Researcher: This site combines aromatic side chains, a strand edge and a partly acidic loop, so a binder must cover greasy surface while satisfying the polar groups beside it. The target is a DUF4268 domain-containing protein from Flavobacteriaceae, and the binder is a 91-residue minibinder.

Target sequence: MIVKNSFLIFKNDFKHRTWLDWIQSHIMYAPPPFRFKGSVTFDANGISFVGFDIFHDTEVQFNIPKAEIEQLYHGYDETFSTFQTRGSGTTWAPIRFKFAHENPLYLISEFNGVYSANEELFEELKLWLS

Starting binder: MSREERRRIYEELKELGDLFPQYLRGYLEASEKLPPEERYAPAPVFNPKTGEYKIILTPYGRPGYITREEYERVVKRAKEQMRELERIANA

Modeller: Every structure and binding outcome here is computed, and none is measured. Each design edits the parent, the best binder so far.

Researcher: Does L24Y+K49W gain or lose affinity for the target?

Modeller: It loses a great deal of predicted affinity. In the parent, binder Leu24 in helix 1 rests against target Phe83, and the binder's loop residue Lys49 hydrogen-bonds to the backbone of target Ala67. The variant has no reliable placement, so its contacts are unknown. Either new ring may be too bulky.

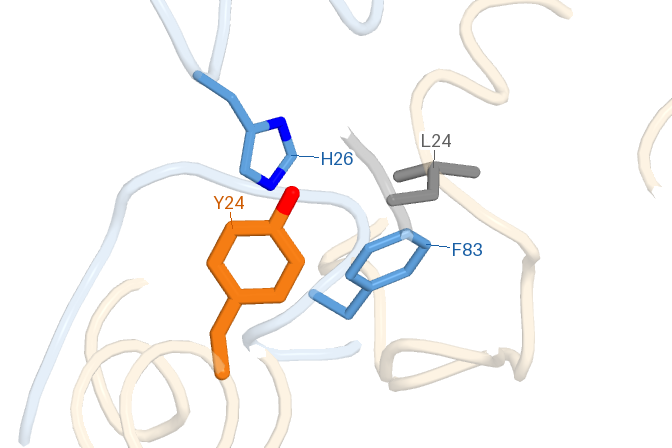
L24Y laid onto the parent's pose near target His26 and Phe83, with the old side chain gray, the new one orange and target residues blue. The close-ups each come from a single predicted structure, whose polar contacts are dashed; the text follows the consensus of the predictions, so the two can differ.

Researcher: Does A30E+L34I improve binding, or is it a liability?

Modeller: It improves predicted binding and becomes the parent. Neither binder position, 30 in helix 1 or 34 in a loop, touches the target consistently before or after. Contacts don't explain the gain, which might come from the binder's own fold.

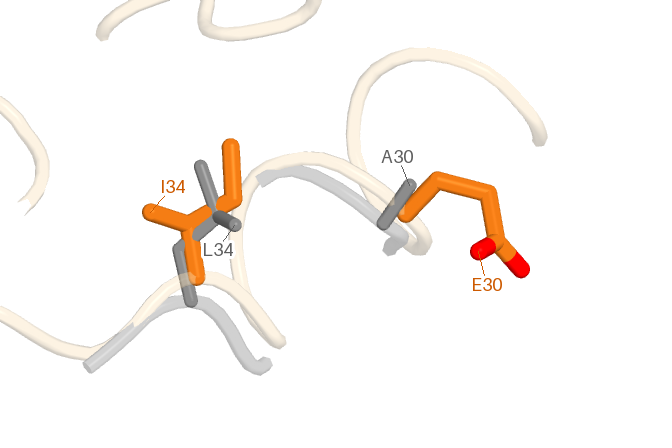
A30E+L34I, with no target residue near enough to draw.

Researcher: Is F46M+P48A going to bind worse?

Modeller: No, about equally in the prediction, so the parent stays. In binder strand 1, Met46 keeps phenylalanine's backbone hydrogen bond to target Leu72 and its packing against Leu72 and Lys126, and also reaches Leu129. In the following binder loop, Ala48 keeps proline's neighbours and adds a backbone hydrogen bond to target Glu70. A flexible hydrophobic chain seems an adequate substitute for the ring.

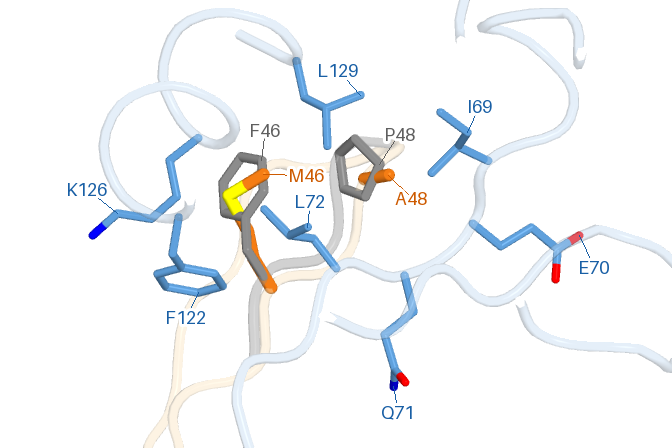
F46M+P48A beside target Ile69, Glu70, Leu72, Lys126 and Leu129.

Researcher: Does P21L+A78M reduce affinity?

Modeller: No, predicted affinity increases, and this becomes the parent. Binder Ala78 in helix 2 only grazes target Trp19, whereas the longer methionine lies against it. Binder Leu13 also meets that ring, while Phe20 leaves it. Binder position 21 stays off the interface, though removing proline may steady helix 1. Either edit could be responsible.

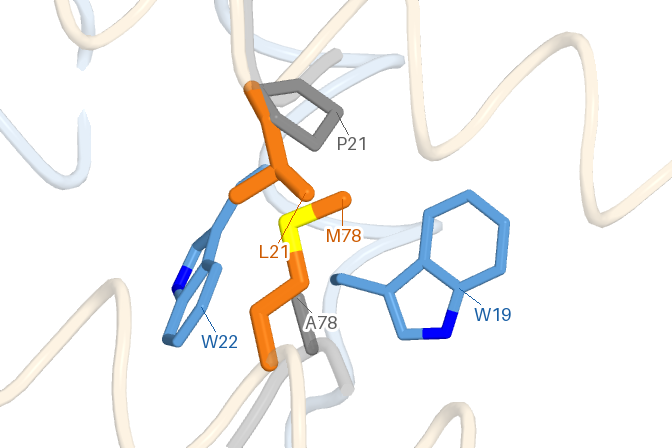
A78M+P21L, with target Trp19 and Trp22.

Researcher: Suppose I say L16I+Q81F impairs recognition. True?

Modeller: True, predicted recognition is impaired. In binder helix 1, Leu16 fits against target Trp19 and Ile23, which isoleucine hardly reaches. In binder helix 2, Gln81 hydrogen-bonds to the backbone of target Arg17 and Trp19. Phenylalanine still touches Trp19 but has no amide to make those bonds. Both losses plausibly matter.

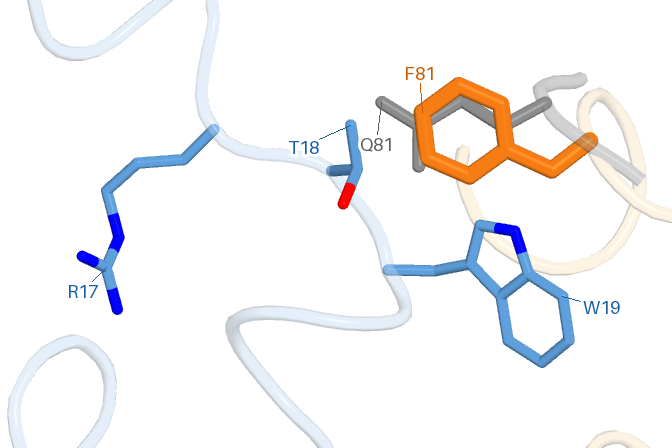
Q81F beside target Arg17, Thr18 and Trp19.

Researcher: Does Y23V+Q81L gain or lose affinity?

Modeller: It loses heavily in the prediction, and no dependable complex emerges. In the parent, binder Tyr23 in helix 1 leans on target His26 and hydrogen-bonds to it. Valine has neither that reach nor a hydroxyl, and leucine cannot supply binder Gln81's hydrogen bonds, so two polar attachments are presumably lost together.

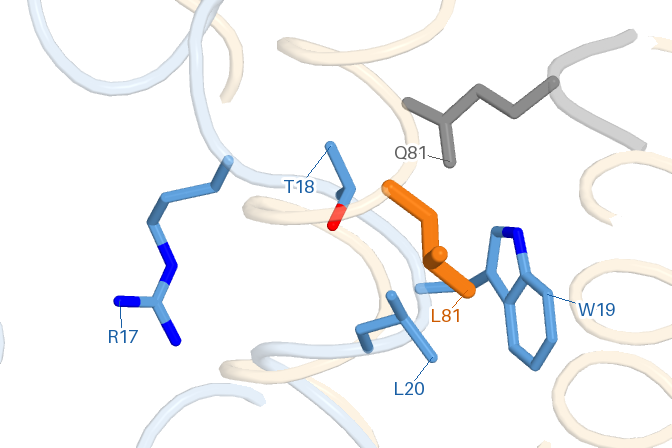
Q81L laid onto the parent's pose near target Arg17, Thr18, Trp19 and Leu20.

Researcher: Is P48Q+Y60I a help or a liability?

Modeller: It's a severe predicted liability. Binder Gln48 keeps proline's contacts and adds a backbone hydrogen bond to target Glu70. In another binder loop, Tyr60 lies across target Tyr76, Asp77, Glu78 and Ser81, with its backbone bonded to Thr82; isoleucine merely brushes Thr82. Binder Pro44 also loses its hold on target Hi74's segment. Losing the broad tyrosine ring is the likelier cause.

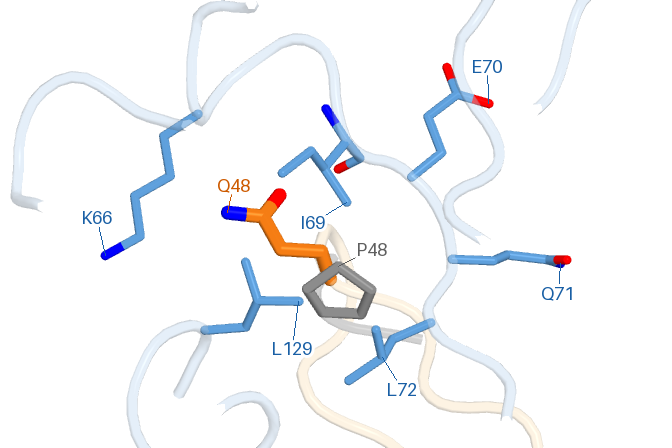
P48Q beside target Ile69, Glu70, Gln71 and Leu129.

Researcher: Will Y23L+R62V bind worse?

Modeller: Yes, it is predicted to bind worse. Binder Leu23 touches target Ile27, giving up tyrosine's packing and hydrogen bond with His26. The binder's loop residue 62 bonds to target Thr82 through its backbone, which valine preserves. That points toward the missing tyrosine, without isolating it.

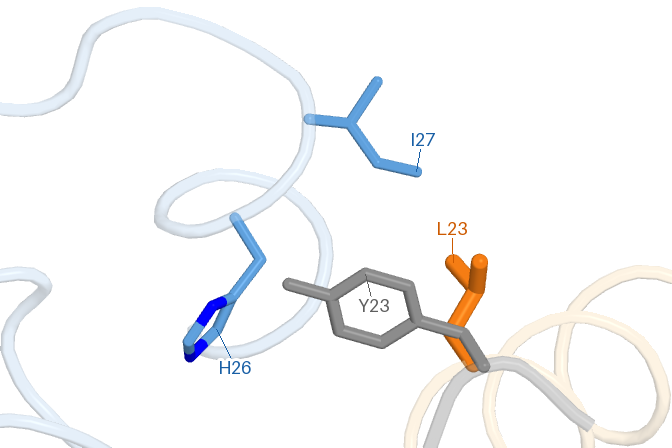
Y23L beside target His26 and Ile27.

Researcher: Does L16P+N47L reduce affinity?

Modeller: Yes, modelled affinity decreases. Binder Pro16 largely withdraws from target Trp19 and Ile23, and, lacking a backbone NH, may distort helix 1. In binder strand 1, Asn47 only skims target Glu70, while leucine settles against Gln71. Nearby, binder Pro44 loses its contacts with target His74 and Phe122, so two regions appear weakened.

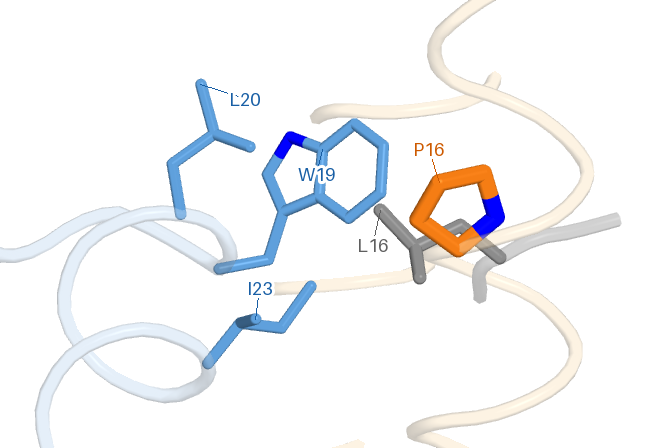
L16P beside target Trp19, Leu20 and Ile23.

Researcher: E70R+Q81L would impair recognition. True?

Modeller: True, and the predicted impairment is large. Binder Glu70 in helix 2 hydrogen-bonds to target Ser81; arginine instead lies against Phe83. Binder Leu81 touches target Trp19 without glutamine's bonds to the backbone, and binder Arg77 loses its bond to target Lys15. Greasy contact seems a poor exchange for these hydrogen bonds.

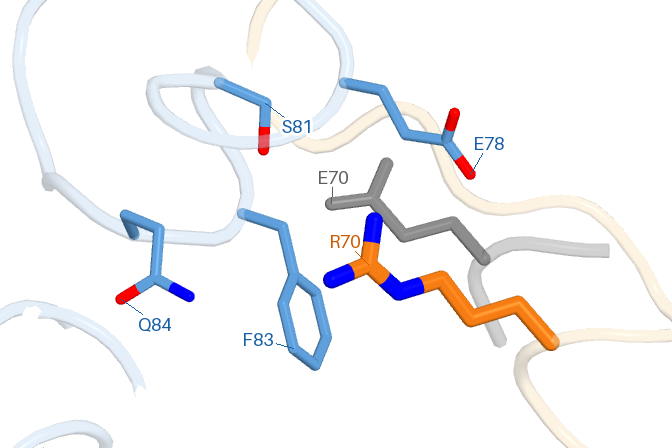
E70R beside target Glu78, Ser81, Phe83 and Gln84.

Researcher: Does Y53D+Y60G gain or lose affinity?

Modeller: It loses predicted affinity. In binder strand 2, Tyr53 covers target Phe122 and Lys126; aspartate forms a salt bridge with Lys126 but abandons Phe122. Binder Gly60, having no side chain, hardly meets the target loop, and binder Arg73 loses its salt bridge to target Glu78. The new charge pair apparently cannot repay these losses.

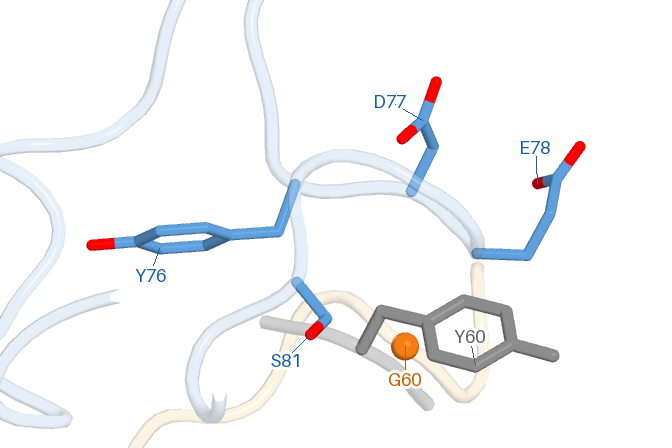
Y60G beside target Tyr76, Asp77, Glu78 and Ser81.

Researcher: Does F46L+Y60H improve binding, or is it a liability?

Modeller: It's a major liability in the prediction. Binder Leu46 retains phenylalanine's contacts with target Leu72 and Lys126. Binder His60 loses the bonds to target Thr82 and only brushes Tyr76, Gly89 and Thr90, while binder Arg73's salt bridge disappears. Position 60 is the stronger suspect, which suggests that a smaller, more polar ring cannot replace tyrosine.

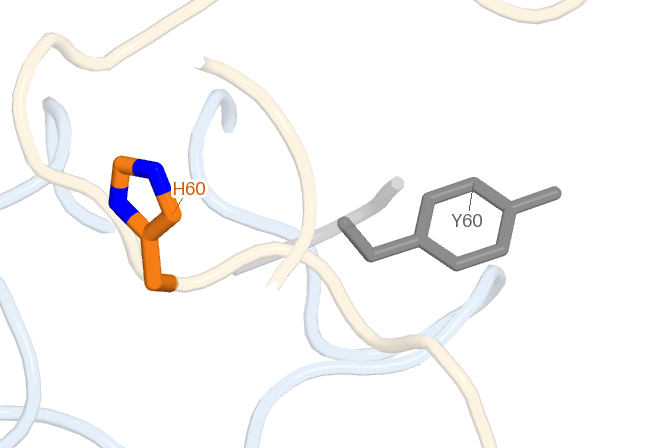
Y60H, with the parent laid onto the new pose and no target residue near enough to draw.

Researcher: Is L24R+L85R going to bind worse?

Modeller: Yes, far worse by prediction, with no trustworthy pose. In the parent, binder Leu24 meets target Phe83, and binder Leu85 in helix 2 meets target Trp19. Arginine can stack on aromatic rings, but here it probably forces charge into snug hydrophobic contacts.

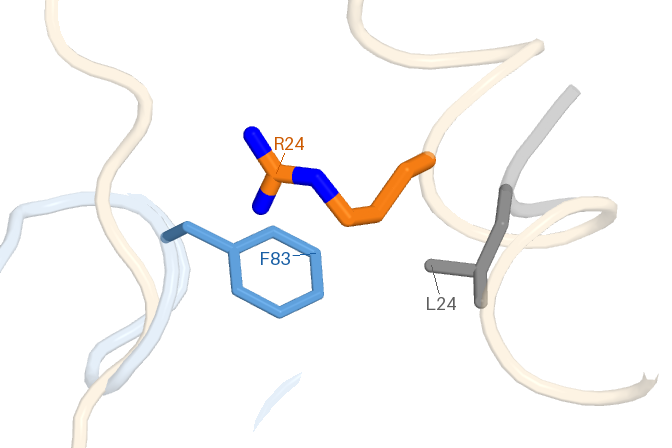
L24R laid onto the parent's pose near target Phe83.

Researcher: Does F46H+Y60K reduce affinity?

Modeller: Yes, predicted affinity falls sharply, and the binder finds no convincing position. Histidine brings polarity to where binder Phe46 meets target Leu72, and lysine removes binder Tyr60's flat surface. A positive charge might seem suited to target Asp77 and Glu78, but nothing here shows it pairing with them.

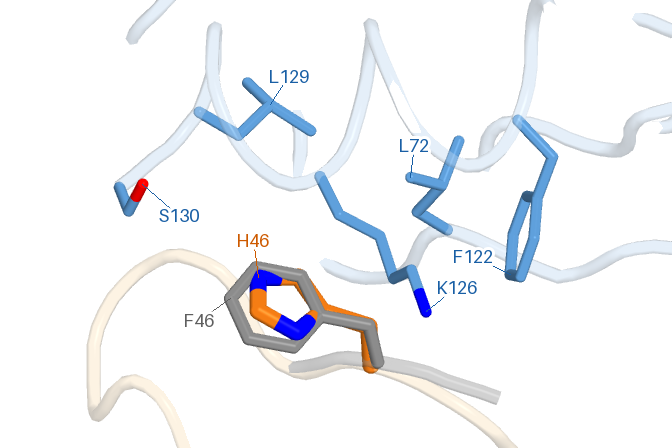
F46H beside target Leu72, Phe122, Lys126 and Leu129.

Researcher: F20Y+R77Y would impair recognition. True?

Modeller: True, recognition is predicted to suffer. In binder helix 1, Tyr20 gains a hydrogen bond to target His26 but loses phenylalanine's contact with Trp22, and binder Tyr23 loses its own bond to His26. In binder helix 2, Tyr77 touches target Trp19 and Trp22 but gives up arginine's bonds to the backbone of Lys15 and Arg17. Extra aromatic contact seems not to compensate.

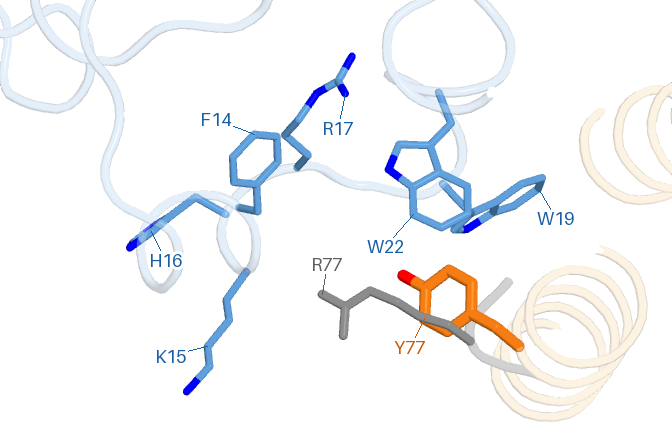
R77Y beside target Lys15, Arg17, Trp19 and Trp22.

Researcher: Does Y60K+E70M gain or lose affinity?

Modeller: It loses substantially in the prediction. Binder Lys60 makes only glancing contact with target Thr82, Gly89 and Thr90, and forms no salt bridge. Binder Met70 cannot keep glutamate's hydrogen bond to target Ser81, and binder Arg62 lets go of target Thr82. The grip on this whole stretch appears to loosen.

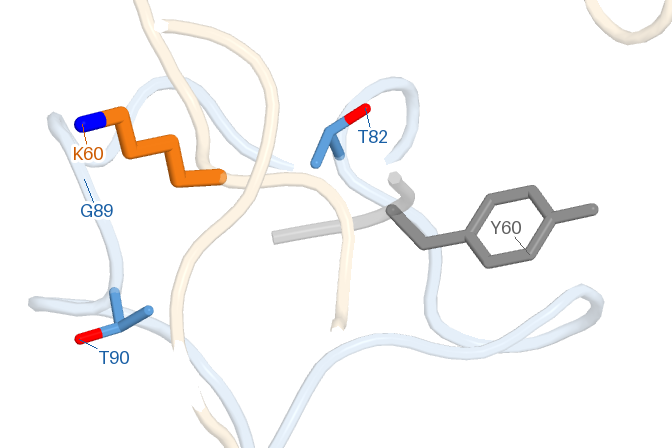
Y60K, with the parent laid onto the new pose, near target Thr82, Gly89 and Thr90.

Researcher: Is F20L+P44E a help or a liability?

Modeller: It's a predicted liability. Binder Leu20 keeps target Trp22 and Ile23 but trades His26 for Trp19. In binder strand 1, Glu44 keeps proline's backbone bond to target His74 and adds another hydrogen bond there, yet sits close to target Glu123. Repulsion between those acids may outweigh the new bond, though the smaller residue at 20 could also contribute.

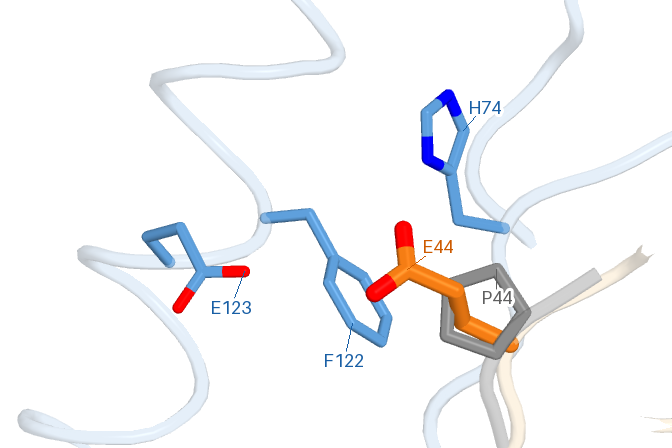
P44E beside target His74, Phe122 and Glu123.

Researcher: Will V45I+M78H bind worse?

Modeller: Yes, it is expected to bind worse. Binder Ile45 in strand 1 touches target Gln71 and Tyr73 as valine does, and binder His78 still meets target Trp19, so the contacts don't explain the drop. Histidine may suit tryptophan less well than pliable methionine, or isoleucine may crowd the strand.

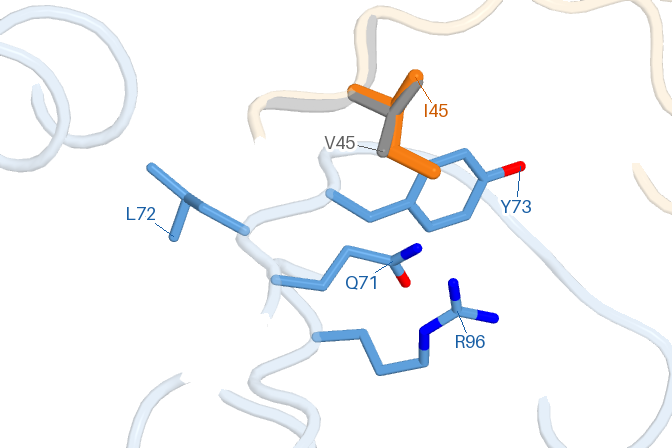
V45I beside target Gln71, Leu72, Tyr73 and Arg96.

Researcher: Which design is best overall?

Modeller: The one carrying P21L+A30E+L34I+A78M. It is predicted to bind far better than the start, with a confidently modelled interface, although only binder Met78 among the edited residues touches the target.

Final binder: MSREERRRIYEELKELGDLFLQYLRGYLEESEKIPPEERYAPAPVFNPKTGEYKIILTPYGRPGYITREEYERVVKRMKEQMRELERIANA

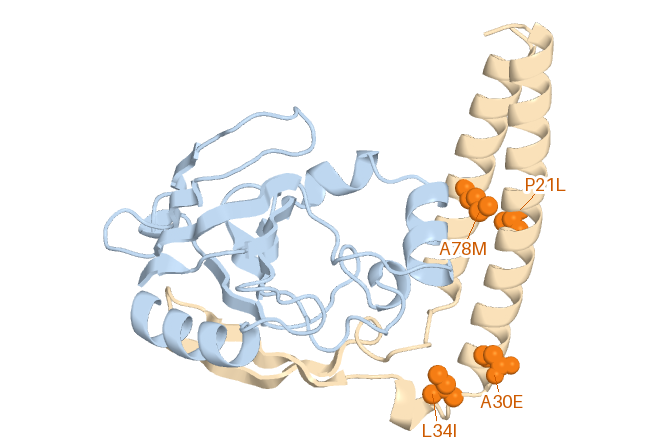
The final complex, with the target pale blue, the binder pale orange and the side chains that differ from the start as orange spheres.

Researcher: What does this target want from a binder?

Modeller: Edits come in pairs, so single preferences are inferences. The predictions favor hydrophobic cover for target Trp19 from binder Leu13, Leu16, Met78, Met82 and Leu85, with binder Phe20 against target Trp22 and Ile23, and binder Leu24 against target Phe83. Beside that cover they favor hydrogen-bonding side chains: binder Arg77 and Gln81 for the target backbone around Arg17, and binder Tyr23 for target His26.

Along the target's strand edge, they favor backbone pairing from binder Pro44 and position 46, with a hydrophobic side chain such as phenylalanine or methionine at 46 and binder Tyr53 over target Phe122. At the acidic loop they favor binder Tyr60, since every design replacing it loses predicted affinity, supported by binder Glu70 and Arg73.

They argue against charge or extra bulk at binder position 24, proline at 16, an acid near target Glu123, and trading hydrogen bonds to the target's backbone for greasy contact.